# Reshaping a nanobody interface against an ester cyclase

The target was an ester cyclase from the Terrabacteria group, possibly a single domain of the full protein, and the starting binder was a 113-residue nanobody (VHH). All structures and outcomes here are computed: effects on binding were predicted from modelled interfaces, not measured.

Target sequence: MFDKKANIAAQEAFGEAVNTGDLDAFDGLVDPKSVDHDPAPGQQPGPEGYKQFFTEMRTAFPDLHIEVENLVADDDQVAFAYTLTGTHEGPFQGHEATGKSVQVRGLQISRFADGKLTERWGSTDEVGILTQLGVN

Starting nanobody: DVQLQASGGGSVQAGGSLRLSCVASQNVSDIPVMGWYRQVPGSQRERVALIIFGGTNYAGSVEGRFTISRDNAKNSIYLQMNNLKPEDSAVYYCRAFFLGSYWGQGTQVTVSS

This is the structural model for those sequences.
């Protein structure tokens, strides 16, 4: 099917779920057998992995925000660059809240089928986060 | 741009049913992700249901009671709301993701004890 628009819409809905903390929306947006090629340590497969990851991120950064800066897509995949921002108000990777704000770059490629995420490659500048928090 | 017009709100007693309708300016068969959200005064809008090409997704508080559907012939999506409870009282909004996010006007649902 000619799904570029569907893939972009699904990615937009995923971003909305992250930015609002409505993480149960992932059950409709992420394939249960989805593969993350760059998983967080201990990340479960499928929507549960993303719920756990973003629960942890939003605990550490309650104002977590992902802003898409540039995006390309075809009928198979969406690739985009984003800015991640947040204020460190909870535990993050073993570090107690510092009260400092972070702003880092990330990039991701997402593969979709039938409007659901099936594969992801991606990286966020985690060294940049730790540096801006002053803990590395 | 997508224009959305929601209707079908009203007052019912607890245990009753209502069906909300949302007509889109684009063919709904071409809009990959649509849904219903609701808002009580003083709170954020919350997801009630999403409909995508491969399925549906519901908030836990409405699962089993509400059903979202598409009707391509009438260029609409619907929310069938059964076994309504007072906590379902809210302004309901339809929404579309289609190269951006678009909202309809709200329609009030009031469920009395």
């Amino acid at each position: 099917m000619f799904d570029k628009k569907a893939n972009i819409a699904a990615q937009e809905a995923f971003g909305e779920a992250v930015n609002t903390g409505d993480l149960d929306a992932f059950d409709g947006l992420v394939d249960p057998k989805s593969v993350d090629h760059d998983p967080a340590p201990g990340q479960q497969p499928g929507p549960e992995g993303y719920k756990q990851f973003f629960t942890e991120m939003r605990t550490a950064f309650p104002d977590l925000h992902i802003e898409v800066e540039n995006l390309v897509a075809d009928d198979d995949q969406v690739a985009f660059a984003y800015t991640l921002t947040g204020t460190h108000e909870g535990p993050f990777q073993g570090h107690e809240a510092t009260g400092k704000s972070v702003q880092v770059r990330g990039l991701q490629i997402s593969r979709f089928a039938d409007g659901k995420l099936t594969e992801r490659w991606g990286s966020t500048d985690e060294v940049g986060i730790l540096t801006q928090l002053g803990v590395n | 741009d997508v224009q959305l017009q929601a209707s079908g709100g009203g007052s019912v007693q607890a245990g009753g049913s209502l069906r909300l309708s949302c007509v889109a300016s684009q063919n709904v068969s071409d809009i990959p992700v649509m849904g219903w959200y609701r808002q009580v005064p003083g709170s954020q809008r919350e997801r009630v249901a999403l409909i995508i090409f491969g399925g549906t997704n519901y908030a836990g508080s409405v699962e089993g009671r509400f059903t979202i559907s598409r009707d391509n012939a009438k260029n609409s999506i619907y929310l069938q709301m059964n076994n309504l409870k007072p906590e379902d009282s809210a302004v309901y909004y339809c929404r579309a993701f289609f190269l951006g996010s678009y909202w309809g006007q709200g329609t009030q649902v009031t469920v009395s004890s």

Residues are numbered sequentially along each chain, without an antibody numbering scheme.

In the starting model, the nanobody lay against a largely helical face of the target. In CDR1, P32 rested on the target's A6 and A9, and V33 on A9. In CDR3, F97 covered target A9, E12, A13 and E16, while F98 and L99 lay against target K5 and I8, respectively. The binder's R95 formed a salt bridge with target E16, and the backbone of its G100 hydrogen-bonded to target E12.

CDR2 contributed I52 against target K116, F53 against target A6, and N57 beside target D24 and G28. From the framework, R47 touched target A25 and formed a salt bridge with target D22. Each variant was built on the best design so far and compared with it.

## The CDR loops along the helical face

With the replacement F98I in CDR3, the design ranked worse than the start. Phenylalanine had packed against target K5, whereas isoleucine only grazed target E12. The binder's P32 picked up a contact with K5, but this apparently did not compensate. The shorter, branched side chain may have been poorly shaped to reach the lysine.

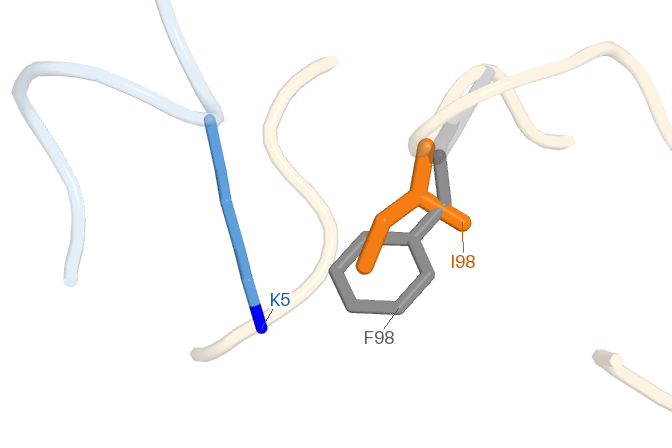
F98I beside target K5, with the old side chain in gray, the new one in orange and the target in blue. Here and below, any dashes link polar atoms that lie close in one sampled model; the text goes by what most predictions agree on, which may be fewer bonds.

Combining P32I in CDR1 with L99Y in CDR3 gave a variant predicted to bind more weakly. Isoleucine kept proline's contact with target A6 but lost A9, while tyrosine retained target I8 and added K5. In CDR2, I52 gained contacts with target G28, L29 and G115, and F53 left A6. Added contacts thus did not guarantee a better fit, though neither replacement could be blamed individually.

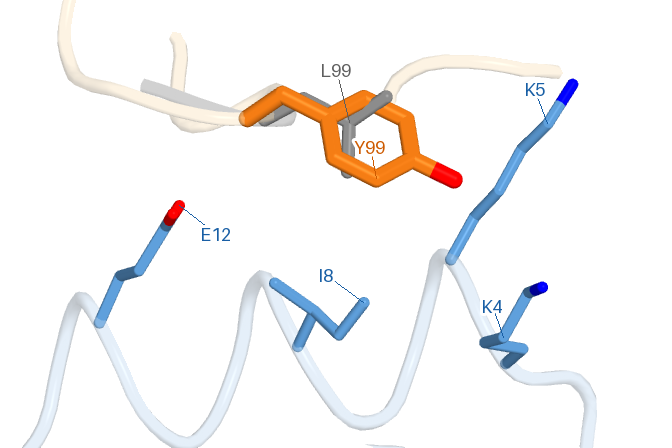
L99Y with target K4, K5, I8 and E12.

The pair G54L in CDR2 and F97P in CDR3 ranked far worse, and no reliable binding pose emerged. Glycine had only brushed target D114 and K116, while phenylalanine had spread across target A9, E12, A13 and E16. Proline removes that broad ring and constrains the backbone, and leucine adds bulk where there was no side chain. Either could have disrupted the complex.

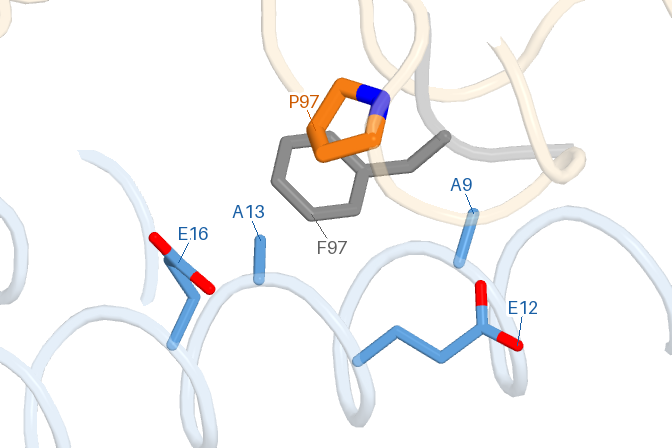
F97P laid onto the earlier design's pose, with target A9, E12, A13 and E16.

N57V, in CDR2, improved the modelled interface greatly. Asparagine had hydrogen-bonded to the backbone of target D24 and packed on G28; valine kept only the packing. A glycine leaves the helix surface exposed, which may suit a compact nonpolar neighbor, and a hydrogen bond can be worth little when its partners must give up water to form it. Still, the contacts alone did not explain so large a gain. This became the best design so far, and V57 was carried forward.

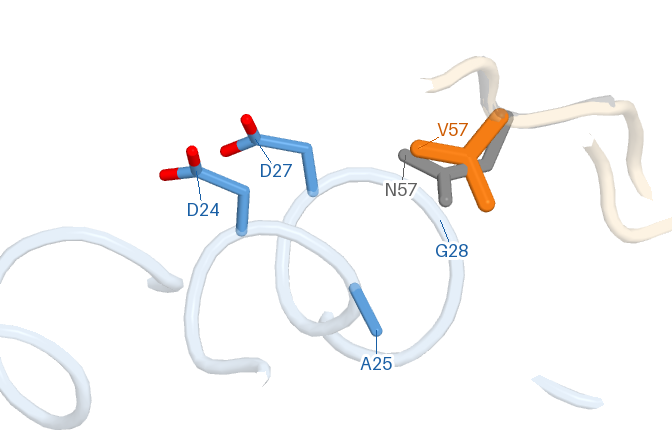
N57V with target D24, A25, D27 and G28.

## Around target A9 and A13

When F97Y added a hydroxyl to the CDR3 ring, the modelled interface deteriorated. Tyrosine still lay on target A9, E12 and A13, but it hydrogen-bonded to E16 where phenylalanine had packed against it. The binder's R95 also lost its packing on E16. The hydroxyl may have disturbed a close fit around that glutamate, at a cost the new bond did not repay.

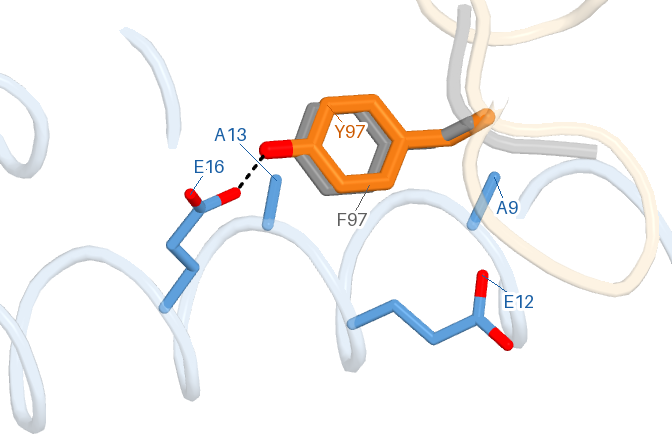
F97Y with target A9, E12, A13 and E16.

A variant carrying V57P and F97W was expected to reduce affinity sharply. It could not be placed on the target with confidence, so there were no dependable contacts to compare with those of valine on target G28 or phenylalanine on the helix. Proline might have distorted CDR2, or tryptophan might have been too large for its site.

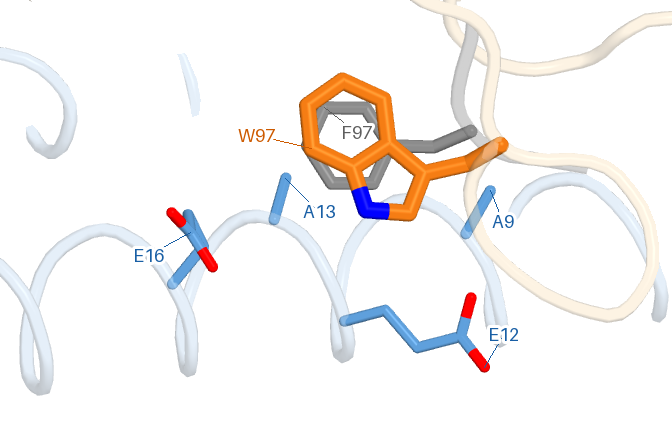
F97W with target A9, E12, A13 and E16.

S29T in CDR1, together with F97L, ranked far worse and likewise left the binding pose uncertain. The binder's S29 had made only glancing contact with target F2, whereas F97 had been central to the interface. That made the leucine the likelier cause, although this pair could not establish it.

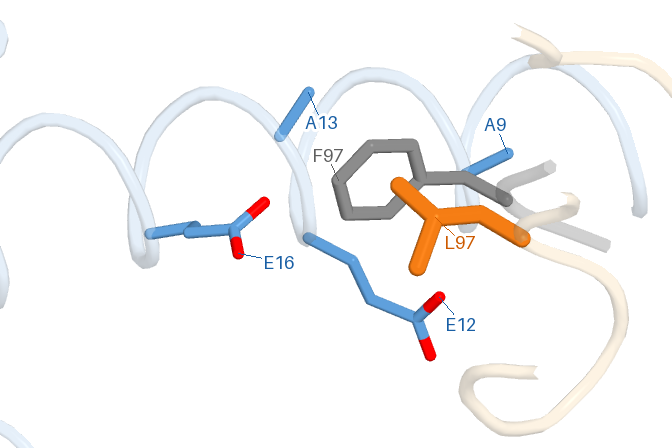
F97L, from the variant also carrying S29T, with target A9, E12, A13 and E16.

On its own, F97L was predicted to bind far more weakly, again without a trustworthy pose. The threonine was therefore not needed to produce such a loss. Since leucine is also hydrophobic, the site seemed to depend on shape: the small side chains of target A9 and A13 leave a shallow surface that a flat phenyl ring can cover.

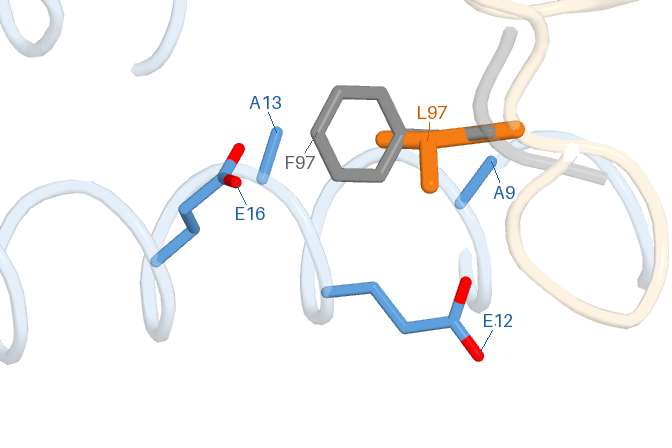
F97L alone, with target A9, E12, A13 and E16.

The modelled interface deteriorated severely with V33F in CDR1. Valine had sat against target A9, and with phenylalanine no convincing complex was found. The binder's P32 and F97 already contacted the same alanine, so there was probably too little room for another ring.

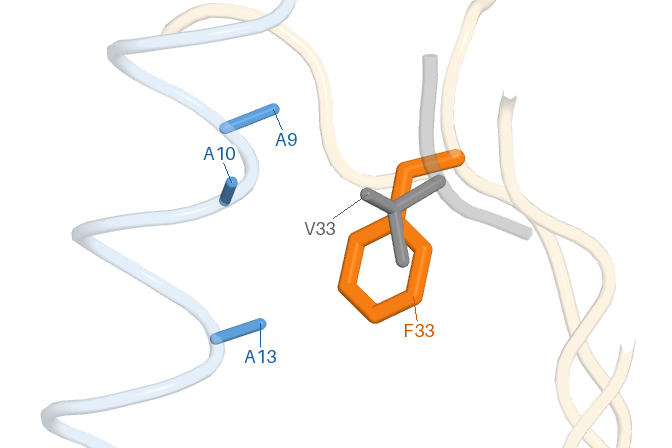
V33F with target A9, A10 and A13.

## Target K5 and the CDR2 edge

F98M left the ranking essentially unchanged and was not kept. In place of phenylalanine's packing on target K5, methionine lightly touched K5 and E12, while the binder's I52 gained a contact with target G115. An aromatic ring was evidently not essential at position 98. Flexible methionine may have fitted more easily than branched isoleucine had.

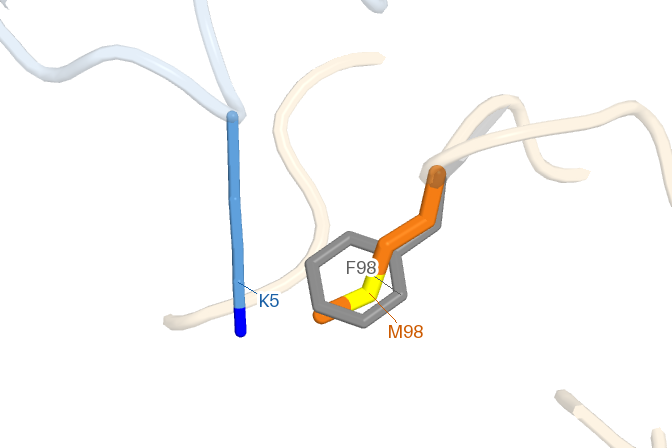
M98 replacing F98 beside target K5.

Introducing P32F and I52S together produced a variant that ranked far worse. In CDR1, phenylalanine contacted target K5 and A6 but lost proline's hold on A9, and the binder's F98 no longer packed on K5. In CDR2, serine gave up isoleucine's packing on target K116 and scarcely reached G28 and G115. Crowding near K5 and thinner packing at CDR2 were both plausible causes.

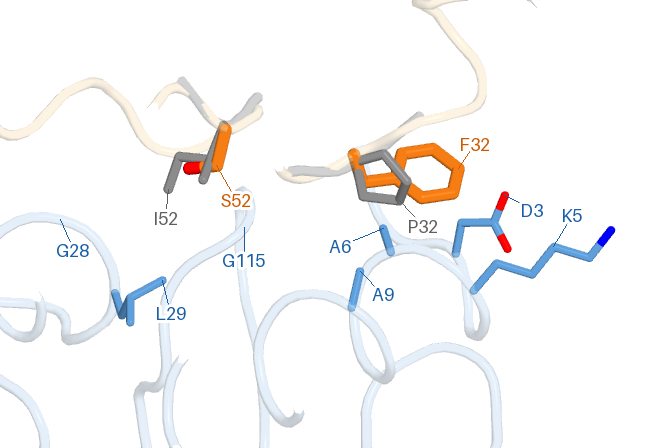
P32F and I52S with target D3, K5, A6, A9, G28, L29 and G115.

I52F with L99I was expected to lower affinity substantially. The new ring at 52 lay on target G28 and L29 instead of K116, and isoleucine at 99 touched target K5 as well as I8. Meanwhile, the binder's V57 lost its packing on G28, and its G54 lost a backbone-to-backbone hydrogen bond with target D114. The ring may have displaced its CDR2 neighbors, but an effect of L99I could not be excluded.

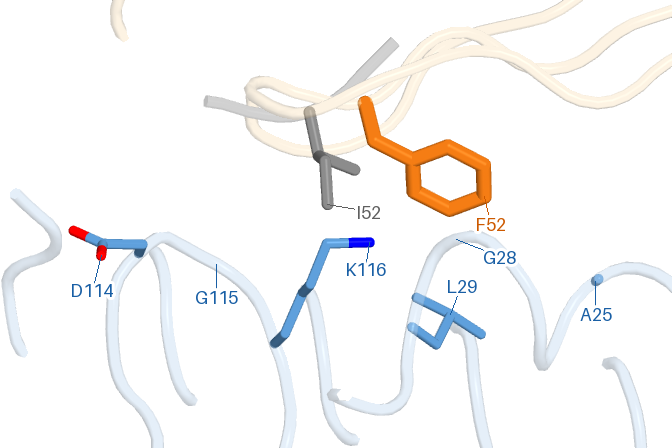
I52F with target A25, G28, L29, D114, G115 and K116.

With F98D, the nanobody was predicted to bind more tightly. Where phenylalanine had simply packed against target K5, aspartate formed a salt bridge with it. The backbone of the binder's D30 also gained a hydrogen bond to K5, although F97 lost its packing on target E16. Pairing with the lysine's charge appeared more useful than any of the nonpolar side chains tried here. The design with V57 and D98 became the best so far.

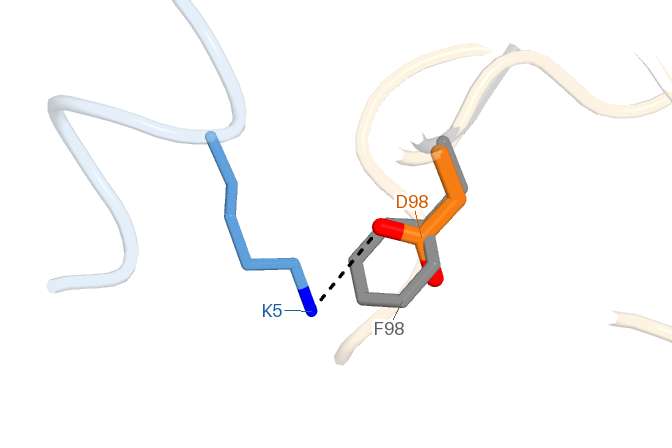
F98D beside target K5.

The combination of I52N and D98H ranked worse than that design. Asparagine traded packing on target K116 for contact with G115 and a hydrogen bond to the backbone of G28. Histidine lost the salt bridge and only skimmed target K5 and E12. The binder also lost the bond from D30 to K5 and a contact between F53 and target D114. The missing charge pair was a likely contributor, though both sites had changed.

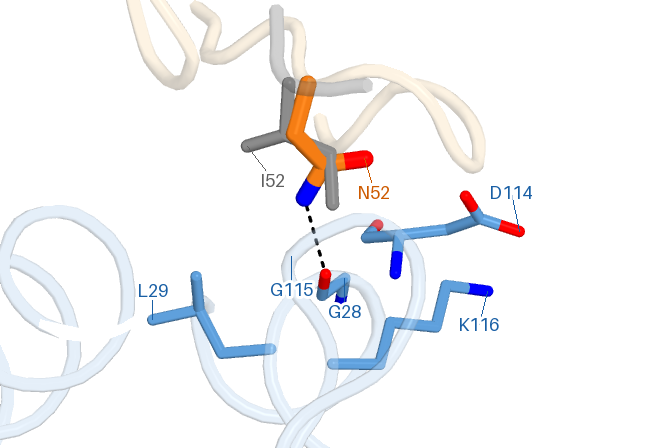
I52N with target G28, L29, D114, G115 and K116.

## The charged residues and neighboring loops

R95S, at the base of CDR3, caused a large deterioration in the modelled interface. Arginine had formed a salt bridge with target E16, while serine made no lasting contact with the target. The binder's F97 regained its packing on E16, but I52 lost target K116 and L99 lost target K5. Both the reach and the positive charge of arginine probably mattered.

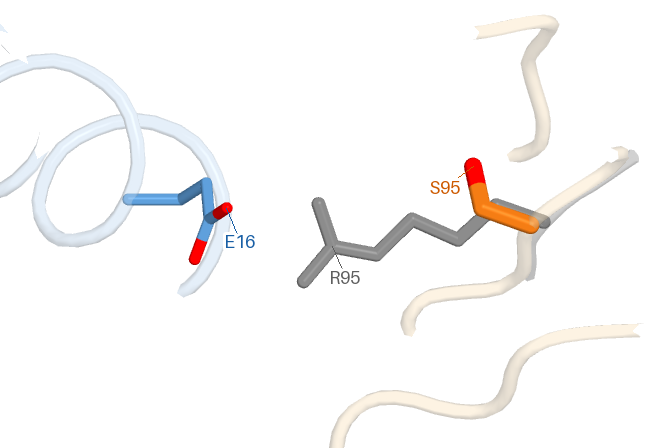
R95S beside target E16.

D98H alone was predicted to weaken binding. Once more, the salt bridge with target K5 gave way to faint contacts with K5 and E12, while the binder's F53 shifted from target D114 to A6. Histidine is mostly neutral at physiological pH and cannot supply aspartate's negative charge. This supported the value of the charge pair and showed that the earlier double variant could have ranked worse even without I52N.

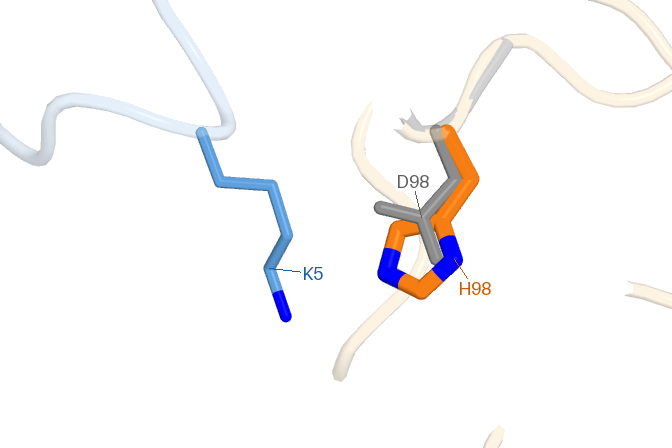
D98H beside target K5.

Together, V33I in CDR1 and F53G in CDR2 improved the modelled interface. Isoleucine maintained valine's packing on target A9, while glycine gave up phenylalanine's contact with target D114 and made no steady contact of its own. The binder's I52 moved from target K116 onto G28 and L29, and framework Y37 gained a hydrogen bond to target E16. A little more bulk at 33 or more freedom in CDR2 may have let the nanobody settle differently, but neither was tested alone. Both replacements joined the best design so far.

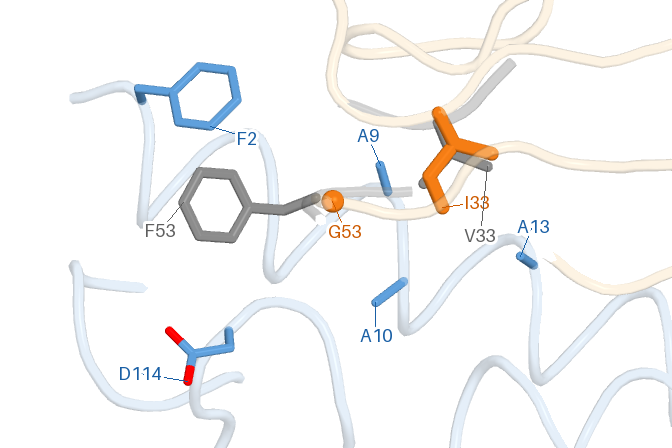
V33I and F53G with target F2, A9, A10, A13 and D114.

R95L paired with L99V ranked far worse. Leucine at 95 lost the salt bridge with target E16 and found no stable partner, and the bond from the binder's Y37 to E16 disappeared too. Valine at 99 only brushed target K5 and E12, where leucine had packed on K5. The binder's F97 gained packing on E16 and its G100 a backbone hydrogen bond to E12, which did not offset the losses. The result echoed R95S, although L99V may have contributed.

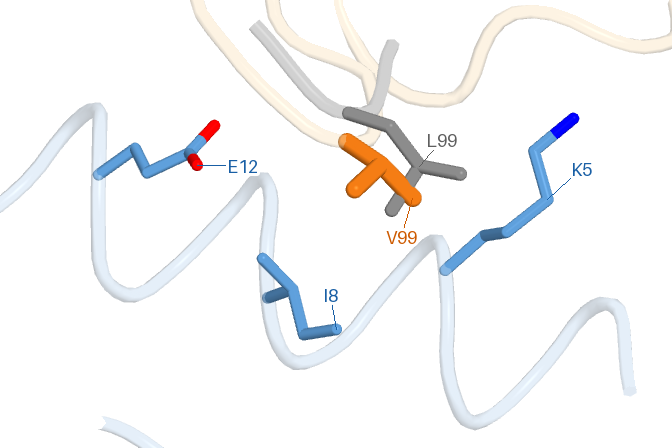
L99V with target K5, I8 and E12.

## The complex as a whole

The best design overall carried V33I, F53G, N57V and F98D. It ranked far better than the starting nanobody, and its interface was predicted with confidence.

Final nanobody: DVQLQASGGGSVQAGGSLRLSCVASQNVSDIPIMGWYRQVPGSQRERVALIIGGGTVYAGSVEGRFTISRDNAKNSIYLQMNNLKPEDSAVYYCRAFDLGSYWGQGTQVTVSS

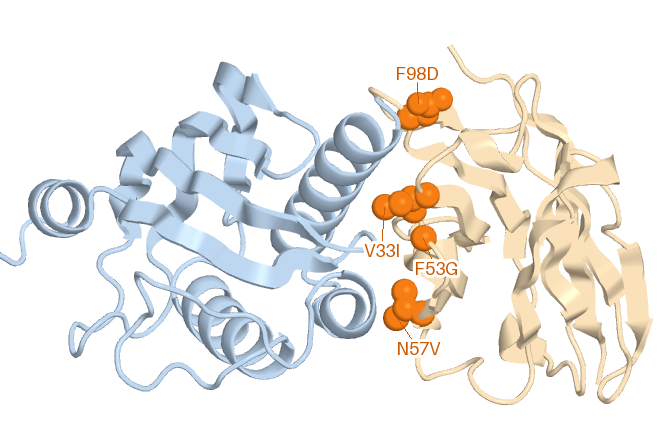
The whole final complex, with the target in pale blue, the binder in pale orange and the side chains that differ from the start as orange spheres.

## What this target wants from a binder

The predictions favor a nonpolar center flanked by complementary charges. At the center, the binder's F97 covered target A9, E12 and A13, with P32 and I33 also packing on A9. Phenylalanine was preferred at 97, and a modest branched side chain suited 33. Around them, the models favor an acid at 98 for target K5 and arginine at 95 for target E16, which Y37 also engaged. Framework R47 kept its salt bridge with target D22, though it was never varied.

Near target G28 and L29, the models favor compact nonpolar side chains, with valine at binder position 57 the clearest case. Isoleucine at 52, proline at 32 and leucine at 99 are sensible to retain, but their alternatives were only tested in pairs. Likewise, glycine at 53 was favored only alongside I33.

The predictions argue against changing the ring at 97, crowding target A9 with an aromatic residue at 33, or removing the charges at 95 and 98. They also caution against judging a replacement by its hydrogen bonds alone: F97Y gained one and ranked worse, while N57V gave one up and ranked far better.